Mutating a nanobody against a DUF2203 domain-containing protein

The target is a DUF2203 domain-containing protein from a Chloroflexota bacterium, and the sequence used here may be a single domain of it. The nanobody's site is mostly helical, with contributions from loops and strands.

Target sequence: MDSFDRYFTEEEANALLEELLPDIELLISTRNRIVEIQPEFDSGLQKALGNGGSHATGELLILMGRIQRLVERIQRTGALVKNLEQGLLDFPAEREGRTVYLCWQYGEPTVAYWHDIDAGFAGRQPL

Starting nanobody (VHH, 121 residues): QVQLQESGGGLVQAGGSLRLSCAASGRTYSTFVMGWFRQAPGTEREFVAAINLIISKTYYADSVKGRFTISIDKAKNTVYLQMNSLKPEDTAVYYCAAGSFSRGSVDYDYWGQGTQVTVSS

A model of the two together, with the target as the first chain:
């Protein structure tokens, strides 16, 4: 049995989603900005990744830090950020005695799907 | 908080292949970079490969590009390094590392104990 810090009902997941939506929108727009500028600044990121603990400056690293803080904030609520590109969130839940994920993709009006932990987005089913 | 355990090292002939694994456990939700480094006797630790978990992008040292591939199985919290076309200069202890983007830098806070790779000619 998998263990998570928090388990959600459908109602709790939808309530939390409404609170998180501004952060999710900022997360997605920030990632889109990173993708847009990444070719210009990628050598600086390569260097920072290889040096470990080195101080590198640049818009790309600042935006990466912003994404990290947003993901950390979202995940402290118990929601899981599964895919930044597609804006996928999962919410741990119990269903018929076992742990599953309630699943939401950016653009969907509510949390309306679930899947087994191992099934992923492609295996999701309506609640 | 995060524990890293490498496996898969060994002795292999030049031109051969090995696959290293790094199993991560503990509070892994706060790590956003996973990487591989290596160190041969008498040398400084050298970057090999990393995956940026925020944008799902991989990076390689020039010396291994085209021969090594880093990947992740997020369900198992396990990072892999597929090493092909191995050369004697690839001989080293390989270390898995995990870290984050803090204050405009990359901080590798967690390290495994290392796994020996030896490539004979």
């Amino acid at each position: 049995m998998d263990s998570f810090d928090r388990y959600f009902t459908e109602e709790e997941a939808n309530a939390l989603l409404e609170e998180l939506l501004p952060d999710i929108e900022l997360l997605i727009s920030t990632r889109n900005r990173i993708v847009e500028i990444q070719p210009e600044f990628d050598s600086g990121l390569q260097k920072a990744l290889g040096n470990g603990g080195s101080h590198a400056t640049g818009e790309l690293l600042i935006l990466m830090g912003r994404i990290q803080r947003l993901v950390e904030r979202i995940q402290r609520t118990g929601a899981l950020v599964k895919n930044l590109e597609q804006g996928l969130l999962d919410f741990p839940a119990e269903r018929e005695g076992r742990t599953v994920y309630l699943c939401w993709q950016y653009g969907e009006p509510t949390v309306a799907y679930w899947h087994d932990i191992d099934a992923g987005f492609a295996g999701r089913q309506p609640l | 908080q995060v524990q890293l355990q490498e496996s898969g090292g060994g002795l292999v002939q030049a031109g051969g292949s090995l696959r290293l694994s790094c199993a991560a456990s503990g509070r892994t939700y706060s790590t956003f970079v996973m990487g591989w480094f290596r160190q041969a006797p008498g040398t400084e630790r050298e970057f090999v490969a990393a995956i940026n978990l925020i944008i799902s992008k991989t990076y390689y040292a020039d010396s291994v590009k085209g021969r090594f591939t880093i990947s992740i199985d997020k369900a198992k919290n396990t990072v892999y390094l597929q090493m092909n076309s191995l050369k004697p200069e690839d001989t080293a202890v390989y270390y898995c590392a995990a870290g984050s983007f803090s204050r405009g830098s990359v901080d590798y806070d967690y390290w495994g104990q290392g796994t020996q790779v030896t490539v004979s000619s």

Every structure described here, and every gain, loss or lack of change in binding, is a computational estimate rather than a measurement. Residues are numbered sequentially along each chain, not by an antibody scheme. Each step mutates the best design so far and is compared with it.

1. Is the F101Y/G104H variant predicted to bind more strongly or more weakly than the starting design? Result: More strongly, and both mutations are carried forward. In the binder's CDR3, Y101 keeps the phenylalanine's contacts with target L61 and M64 and its backbone hydrogen bond to Q68, and now also packs against Q68. Binder H104 only grazes target L61, much as the glycine grazes A56 and L61. Binder V33 and A50 lose contact with target L49. The added packing may explain the gain, but neither mutation is tested alone.

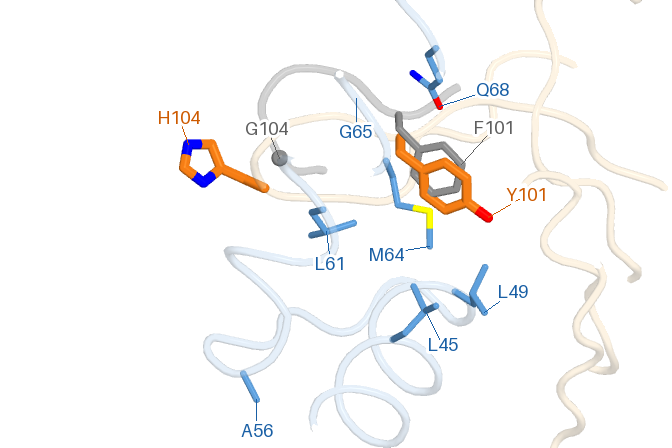
F101Y/G104H near target A56, L61, M64 and Q68, with old side chains in gray, new ones in orange and target residues in blue. Throughout, dashed lines are the polar contacts of just the one model drawn; some don't hold up in repeat predictions, and the text doesn't count them.

2. Which direction does predicted binding move with N52E? Result: Upward, so E52 is kept. This CDR2 position lies against target M64 as either asparagine or glutamate, and the new charge forms no salt bridge. Elsewhere, binder V33 and A50 regain target L49 and binder S30 meets target E72, while binder I55 and K57 lose packing against target I34 and Q38, respectively. The contacts at position 52 itself do not explain the gain.

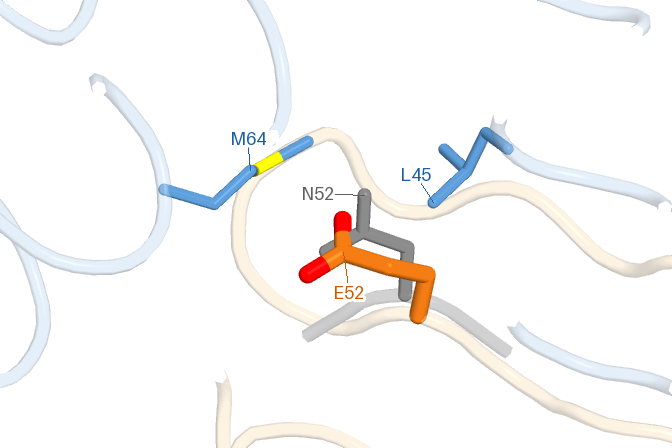
N52E beside target L45 and M64.

3. Suppose Y29F/S105Y is introduced. What happens to predicted binding? Result: It decreases, and neither mutation is kept. In CDR1, binder Y29 rests against target Q75, which F29 hardly reaches. In CDR3, Y105 settles against target G53, where the serine makes only glancing contact. Binder F32 gains target L84, and binder S30 loses target E72. The new contacts evidently do not make up for the cost, which could come from either mutation.

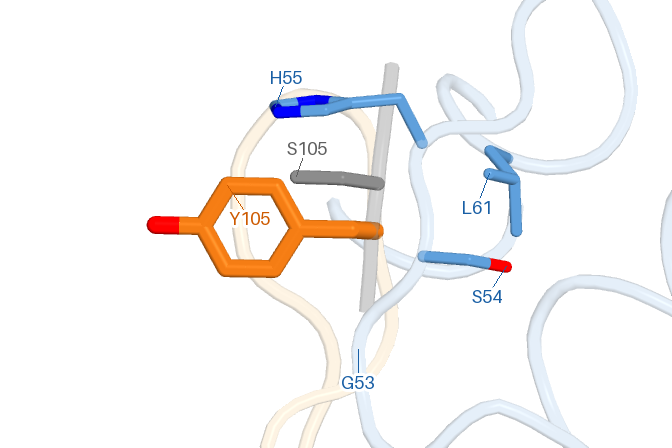
S105Y beside target G53, S54, H55 and L61.

4. Consider F32L/K57Y. Does it raise, lower or preserve predicted binding? Result: It raises it, and both mutations join the best design so far. In CDR2, K57's salt bridge with target D42 gives way to a tyrosine that lies along target Q38, D42, L45, Q46 and L49 and hydrogen bonds to D42 and Q46. A ring with a polar tip plausibly suits this mix of leucines and polar groups. In CDR1, the smaller L32 keeps target Q68 but lets go of V71. Binder Y29 moves its packing from target Q75 to L80 and K82 and hydrogen bonds to target Y101, while binder S30 and E52 lose target E72 and M64, respectively.

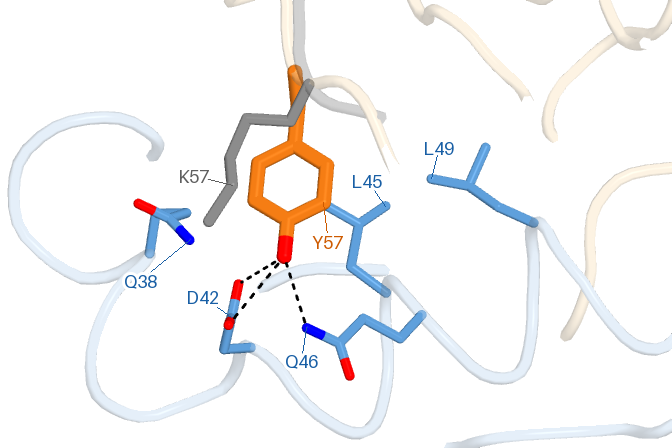
K57Y among target Q38, D42, L45, Q46 and L49.

5. Does Y29T/A50N show higher predicted affinity than the best design so far? Result: No, far lower, and the pair is dropped. Binder T29 loses the tyrosine's hydrogen bonds to target Q75 and Y101 and its packing against L80 and K82. In CDR2, A50 sits against target L49, whereas N50 only brushes L49 and G50. Binder F47 and Y57 also lose target L49. A larger, polar residue at position 50 may disrupt the fit around that leucine, though this step cannot separate the two mutations.

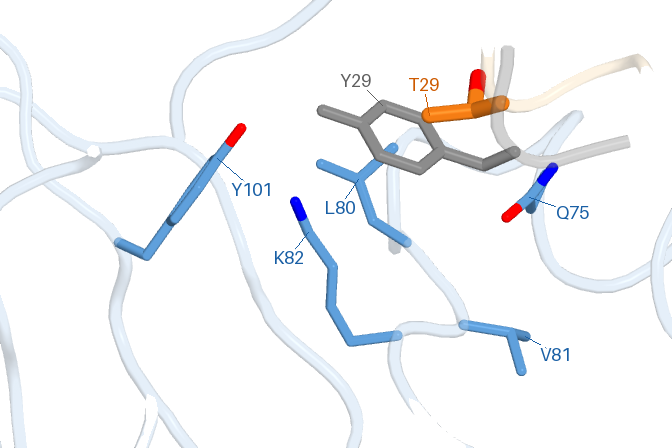
Y29T near target Q75, L80, K82 and Y101.

6. Is Y29F alone predicted to strengthen or weaken binding? Result: Neither; it stays about the same, and Y29 remains. Binder F29 still lies against target L80 but gives up K82 and the hydrogen bonds to target Q75 and Y101. Those interactions appear to add little, perhaps because water can satisfy the same polar groups.

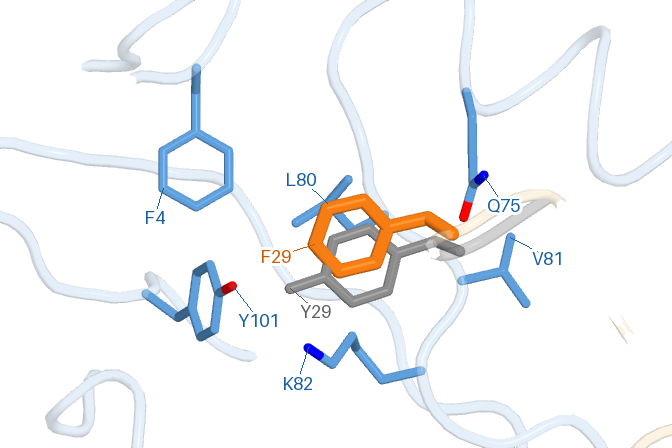
Y29F near target F4, Q75, L80, K82 and Y101.

7. Which way does predicted binding move with Y108E? Result: Sharply downward, so Y108 stays. This CDR3 tyrosine packs against target L49 and G52 and hydrogen bonds to the L49 backbone. With glutamate, the nanobody cannot be placed reliably on the target, so there are no new contacts to compare. Glutamate lacks a ring and cannot normally donate a hydrogen bond, and either loss could matter.

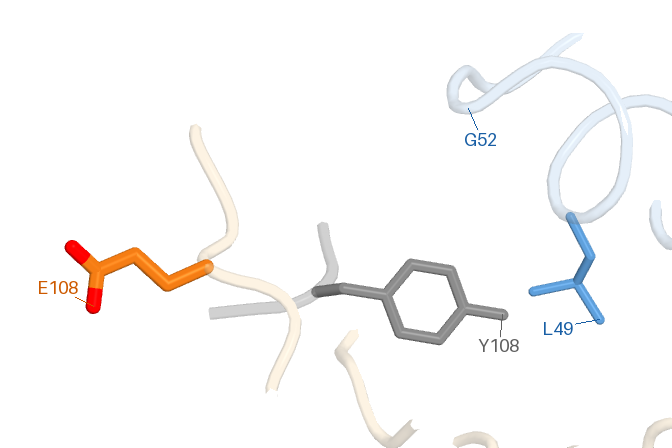
Y108E with target L49 and G52.

8. If Y59E/Y108R is introduced, what happens to predicted binding? Result: It falls steeply, and both mutations are discarded. Before the change, binder Y59 in CDR2 covers target Q46 and L49, and binder Y108 also holds L49. Afterward, no dependable bound structure emerges. Replacing two rings with charges around a hydrophobic residue is a likely cause. Since position 108 is already sensitive, the share due to Y59E is unknown.

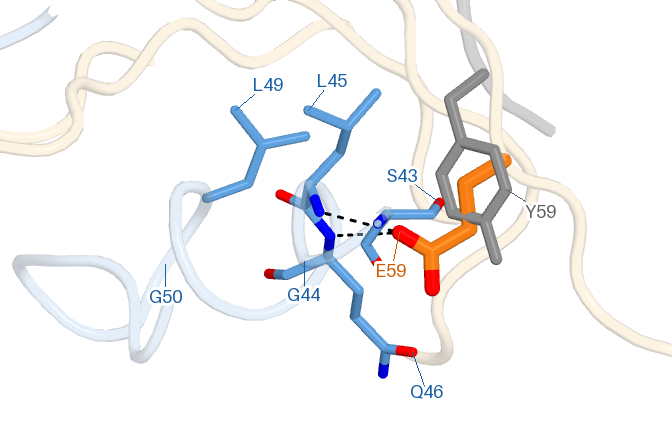
Y59E with target L45, Q46, L49 and G50.

9. Consider I54F/Y57F. Is it expected to raise, lower or preserve binding? Result: It lowers predicted binding greatly and is not kept. In CDR2, I54 fits against target M64, I67 and L84, with a backbone hydrogen bond to R31, while F54 instead meets V71, V81 and L84. Binder F57 loses the tyrosine's hydrogen bonds and lies against target I34, V35, Q38 and M64. The nanobody shifts on the target, and binder Y29 loses target L80, K82 and Y101. Extra bulk at 54, the missing hydroxyl at 57, or both may drive the movement.

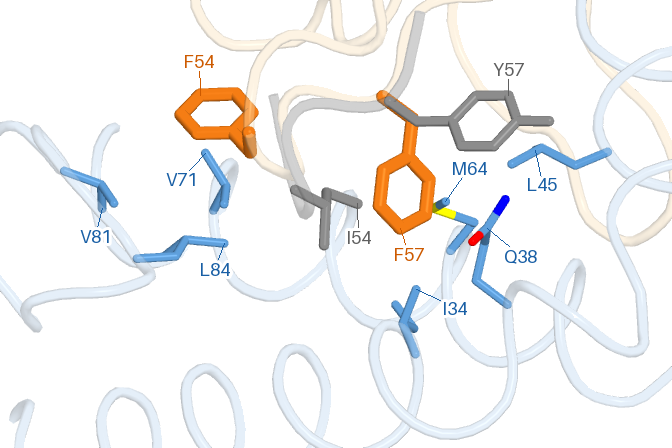
I54F/Y57F among target I34, Q38, M64, V71, V81 and L84.

10. Does V33T/Y108V show enhanced predicted affinity? Result: No, it is greatly diminished, and the best design so far stands. Binder V33 in CDR1 and Y108 in CDR3 both touch target L49 beforehand, and the variant has no trustworthy placement. Threonine adds polarity beside that leucine, while valine lacks the tyrosine's reach and hydroxyl. Hydrophobicity alone may not suffice at 108, although V33T could share the blame.

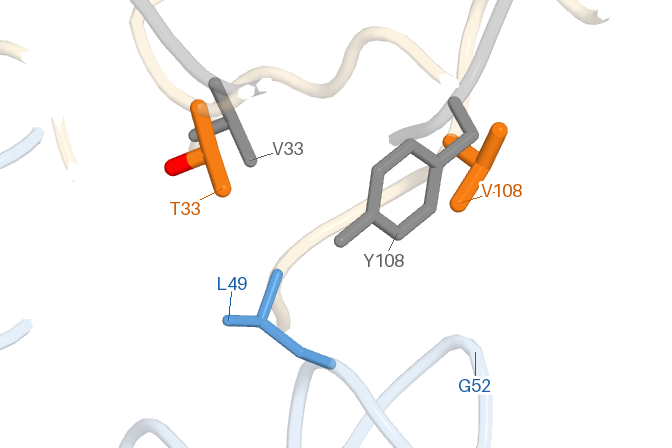
V33T/Y108V with target L49 and G52.

11. Is Y57L predicted to strengthen or weaken binding? Result: It is predicted to weaken it, so Y57 stays. Of the tyrosine's partners, binder L57 retains only target Q38, and its hydrogen bonds to D42 and Q46 are gone. Binder Y59 picks up a hydrogen bond to target D42, and binder I55 trades target M64 for V35. Leucine seems too short and too nonpolar to serve this stretch of helix.

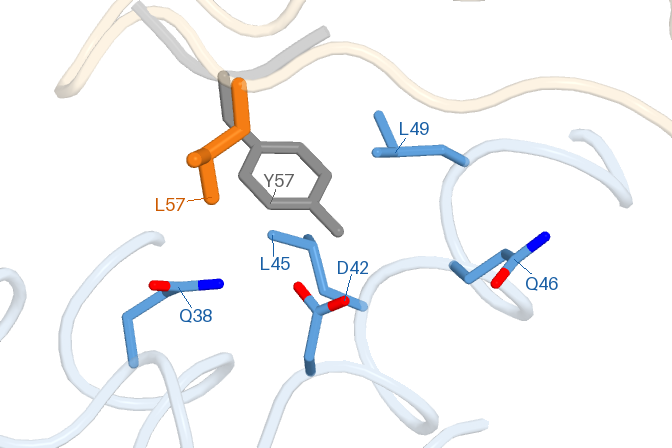
Y57L beside target Q38, D42, L45, Q46 and L49.

12. In which direction does L32F move predicted binding? Result: Downward, and L32 is retained. Restoring the starting phenylalanine adds target V71 to the contact with Q68, and binder E52, I55 and Y57 gain packing too. However, binder I54 loses its backbone hydrogen bond to target R31, and binder Y29 loses target L80 and Y101. The ring may seat the neighboring loops less well. This reversal suggests that F32L makes its own contribution in step 4.

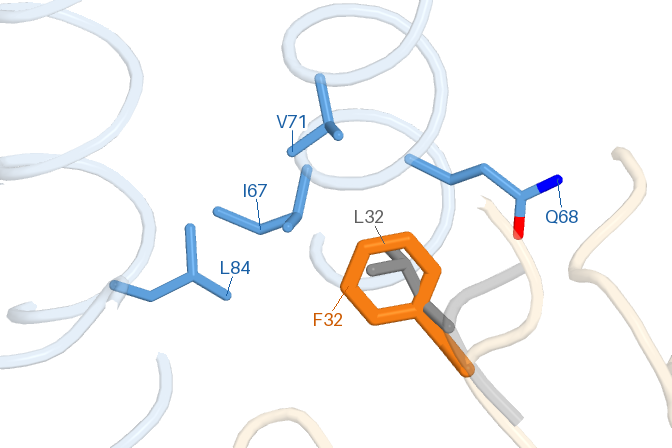
L32F near target I67, Q68, V71 and L84.

13. What happens to predicted binding when S30R/E52Q is introduced? Result: It decreases greatly, and the pair is set aside. In CDR1, S30 hydrogen bonds to target Q75 and makes a backbone hydrogen bond to Q68, whereas R30 finds no lasting partner. Binder E52, by now against target L49, becomes a glutamine that only skims M64 and I67. Binder V33 also loses target L49. Arginine may be too large, or the charge at 52 may help position CDR2, but the two effects are not separated.

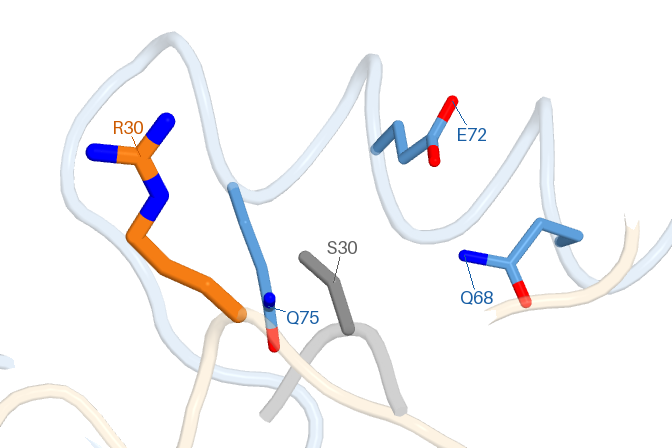
S30R near target Q68, E72 and Q75.

14. Consider Y29D. Does it raise, lower or preserve predicted binding? Result: It roughly preserves it, and the design keeps Y29. The tyrosine's packing and hydrogen bonds give way to faint contacts with target V71, Q75, L80 and K82. Since both phenylalanine and aspartate are tolerated, binder position 29 appears to carry little of the interface. That makes S105Y in step 3 and A50N in step 5 the likelier causes of those losses, although step 3 uses an earlier design.

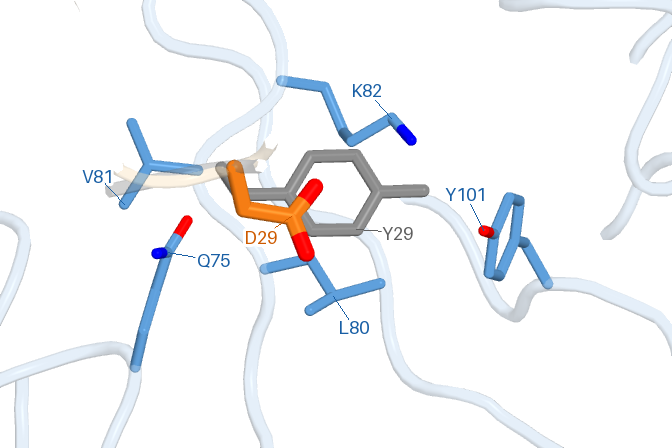
Y29D near target Q75, L80, K82 and Y101.

15. Does H104P show enhanced predicted affinity over the best design so far? Result: No, it is comparable, and H104 remains. The binder's histidine lies against target H55 and shares a backbone-to-backbone hydrogen bond with A56. Proline, which has no backbone NH, packs against A56 instead, and binder Y29 loses its bond to target Y101. This tolerance hints that F101Y matters more in step 1, without proving it.

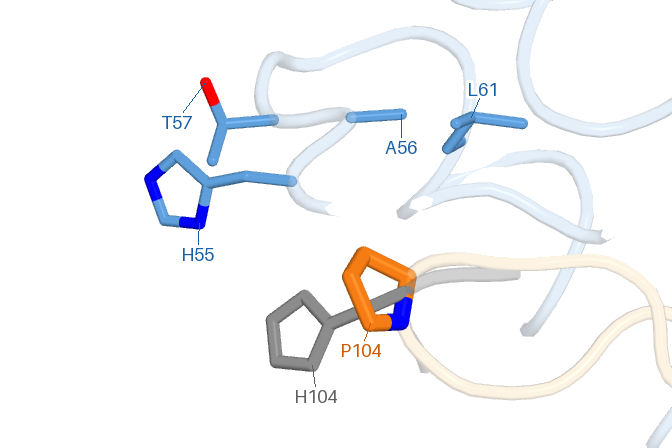
H104P beside target H55, A56, T57 and L61.

16. Is Y57F alone predicted to strengthen or weaken binding? Result: It is predicted to weaken it and is not adopted. The binder's ring still covers target D42, L45, Q46 and L49, but the Q38 contact and the hydrogen bonds to D42 and Q46 disappear. Only the hydroxyl is removed, so those bonds probably count. The loss is milder than in step 9, suggesting that I54F adds harm there.

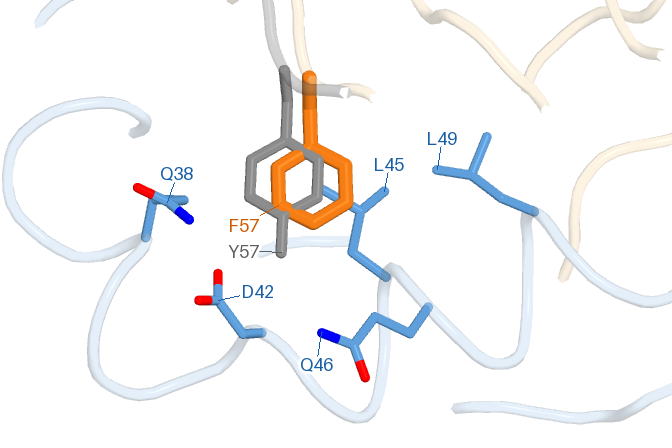
Y57F beside target Q38, D42, L45, Q46 and L49.

17. Where does predicted binding go with Y101K? Result: Far downward, so the tyrosine stays. Binder Y101 packs among target L45, L61, M64 and Q68 and makes a backbone hydrogen bond to Q68. The lysine variant yields no reliable model of the complex. A flexible, charged chain is probably a poor substitute for a broad ring on this largely hydrophobic patch.

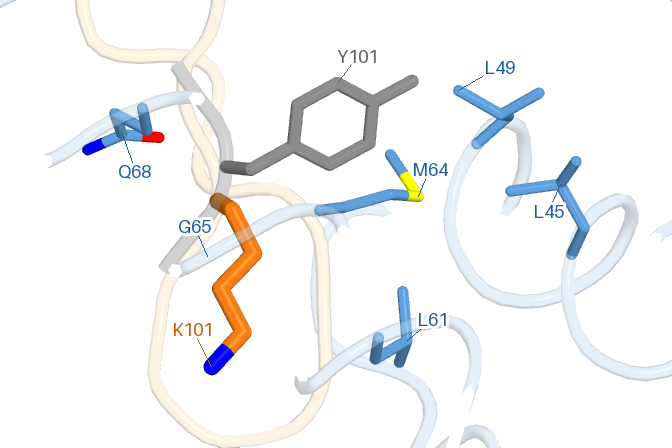
Y101K with target L45, L61, M64 and Q68.

The best design overall is the one from step 4. It carries F32L/N52E/K57Y/F101Y/G104H, has a confidently modelled interface, and is predicted to bind far better than the starting design.

Final sequence: QVQLQESGGGLVQAGGSLRLSCAASGRTYSTLVMGWFRQAPGTEREFVAAIELIISYTYYADSVKGRFTISIDKAKNTVYLQMNSLKPEDTAVYYCAAGSYSRHSVDYDYWGQGTQVTVSS

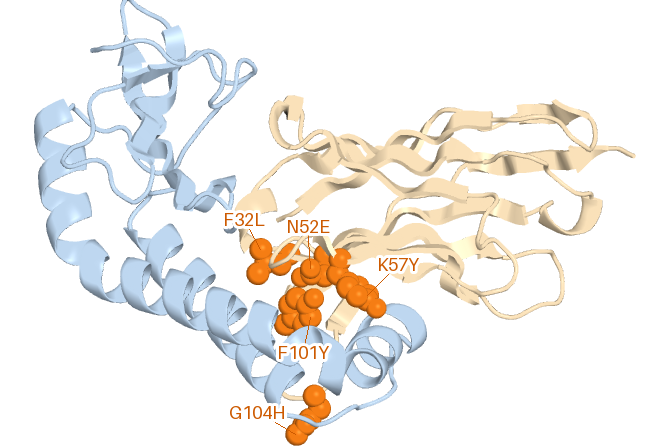
The whole final complex, with the target in pale blue, the binder in pale orange and the side chains that differ from the start as orange spheres.

The predictions favor a binder that surrounds target L49 and covers the nearby patch of L45, L61 and M64. Tyrosines at binder positions 57, 101 and 108 have the clearest support. Y57 offers a ring and a hydroxyl to target D42 and Q46, binder Y101 covers the hydrophobic patch, and Y108 both packs against target L49 and bonds to its backbone. Leucine is favored over phenylalanine at binder position 32, and glutamate over asparagine at 52, while 29 and 104 leave room for variation.

The predictions disfavor lysine at binder position 101, glutamate at 108 and loss of the hydroxyl at 57. On the less certain evidence of paired mutations, they also favor keeping V33 and A50 small and nonpolar, retaining Y59, and avoiding extra bulk at binder positions 30, 54 and 105.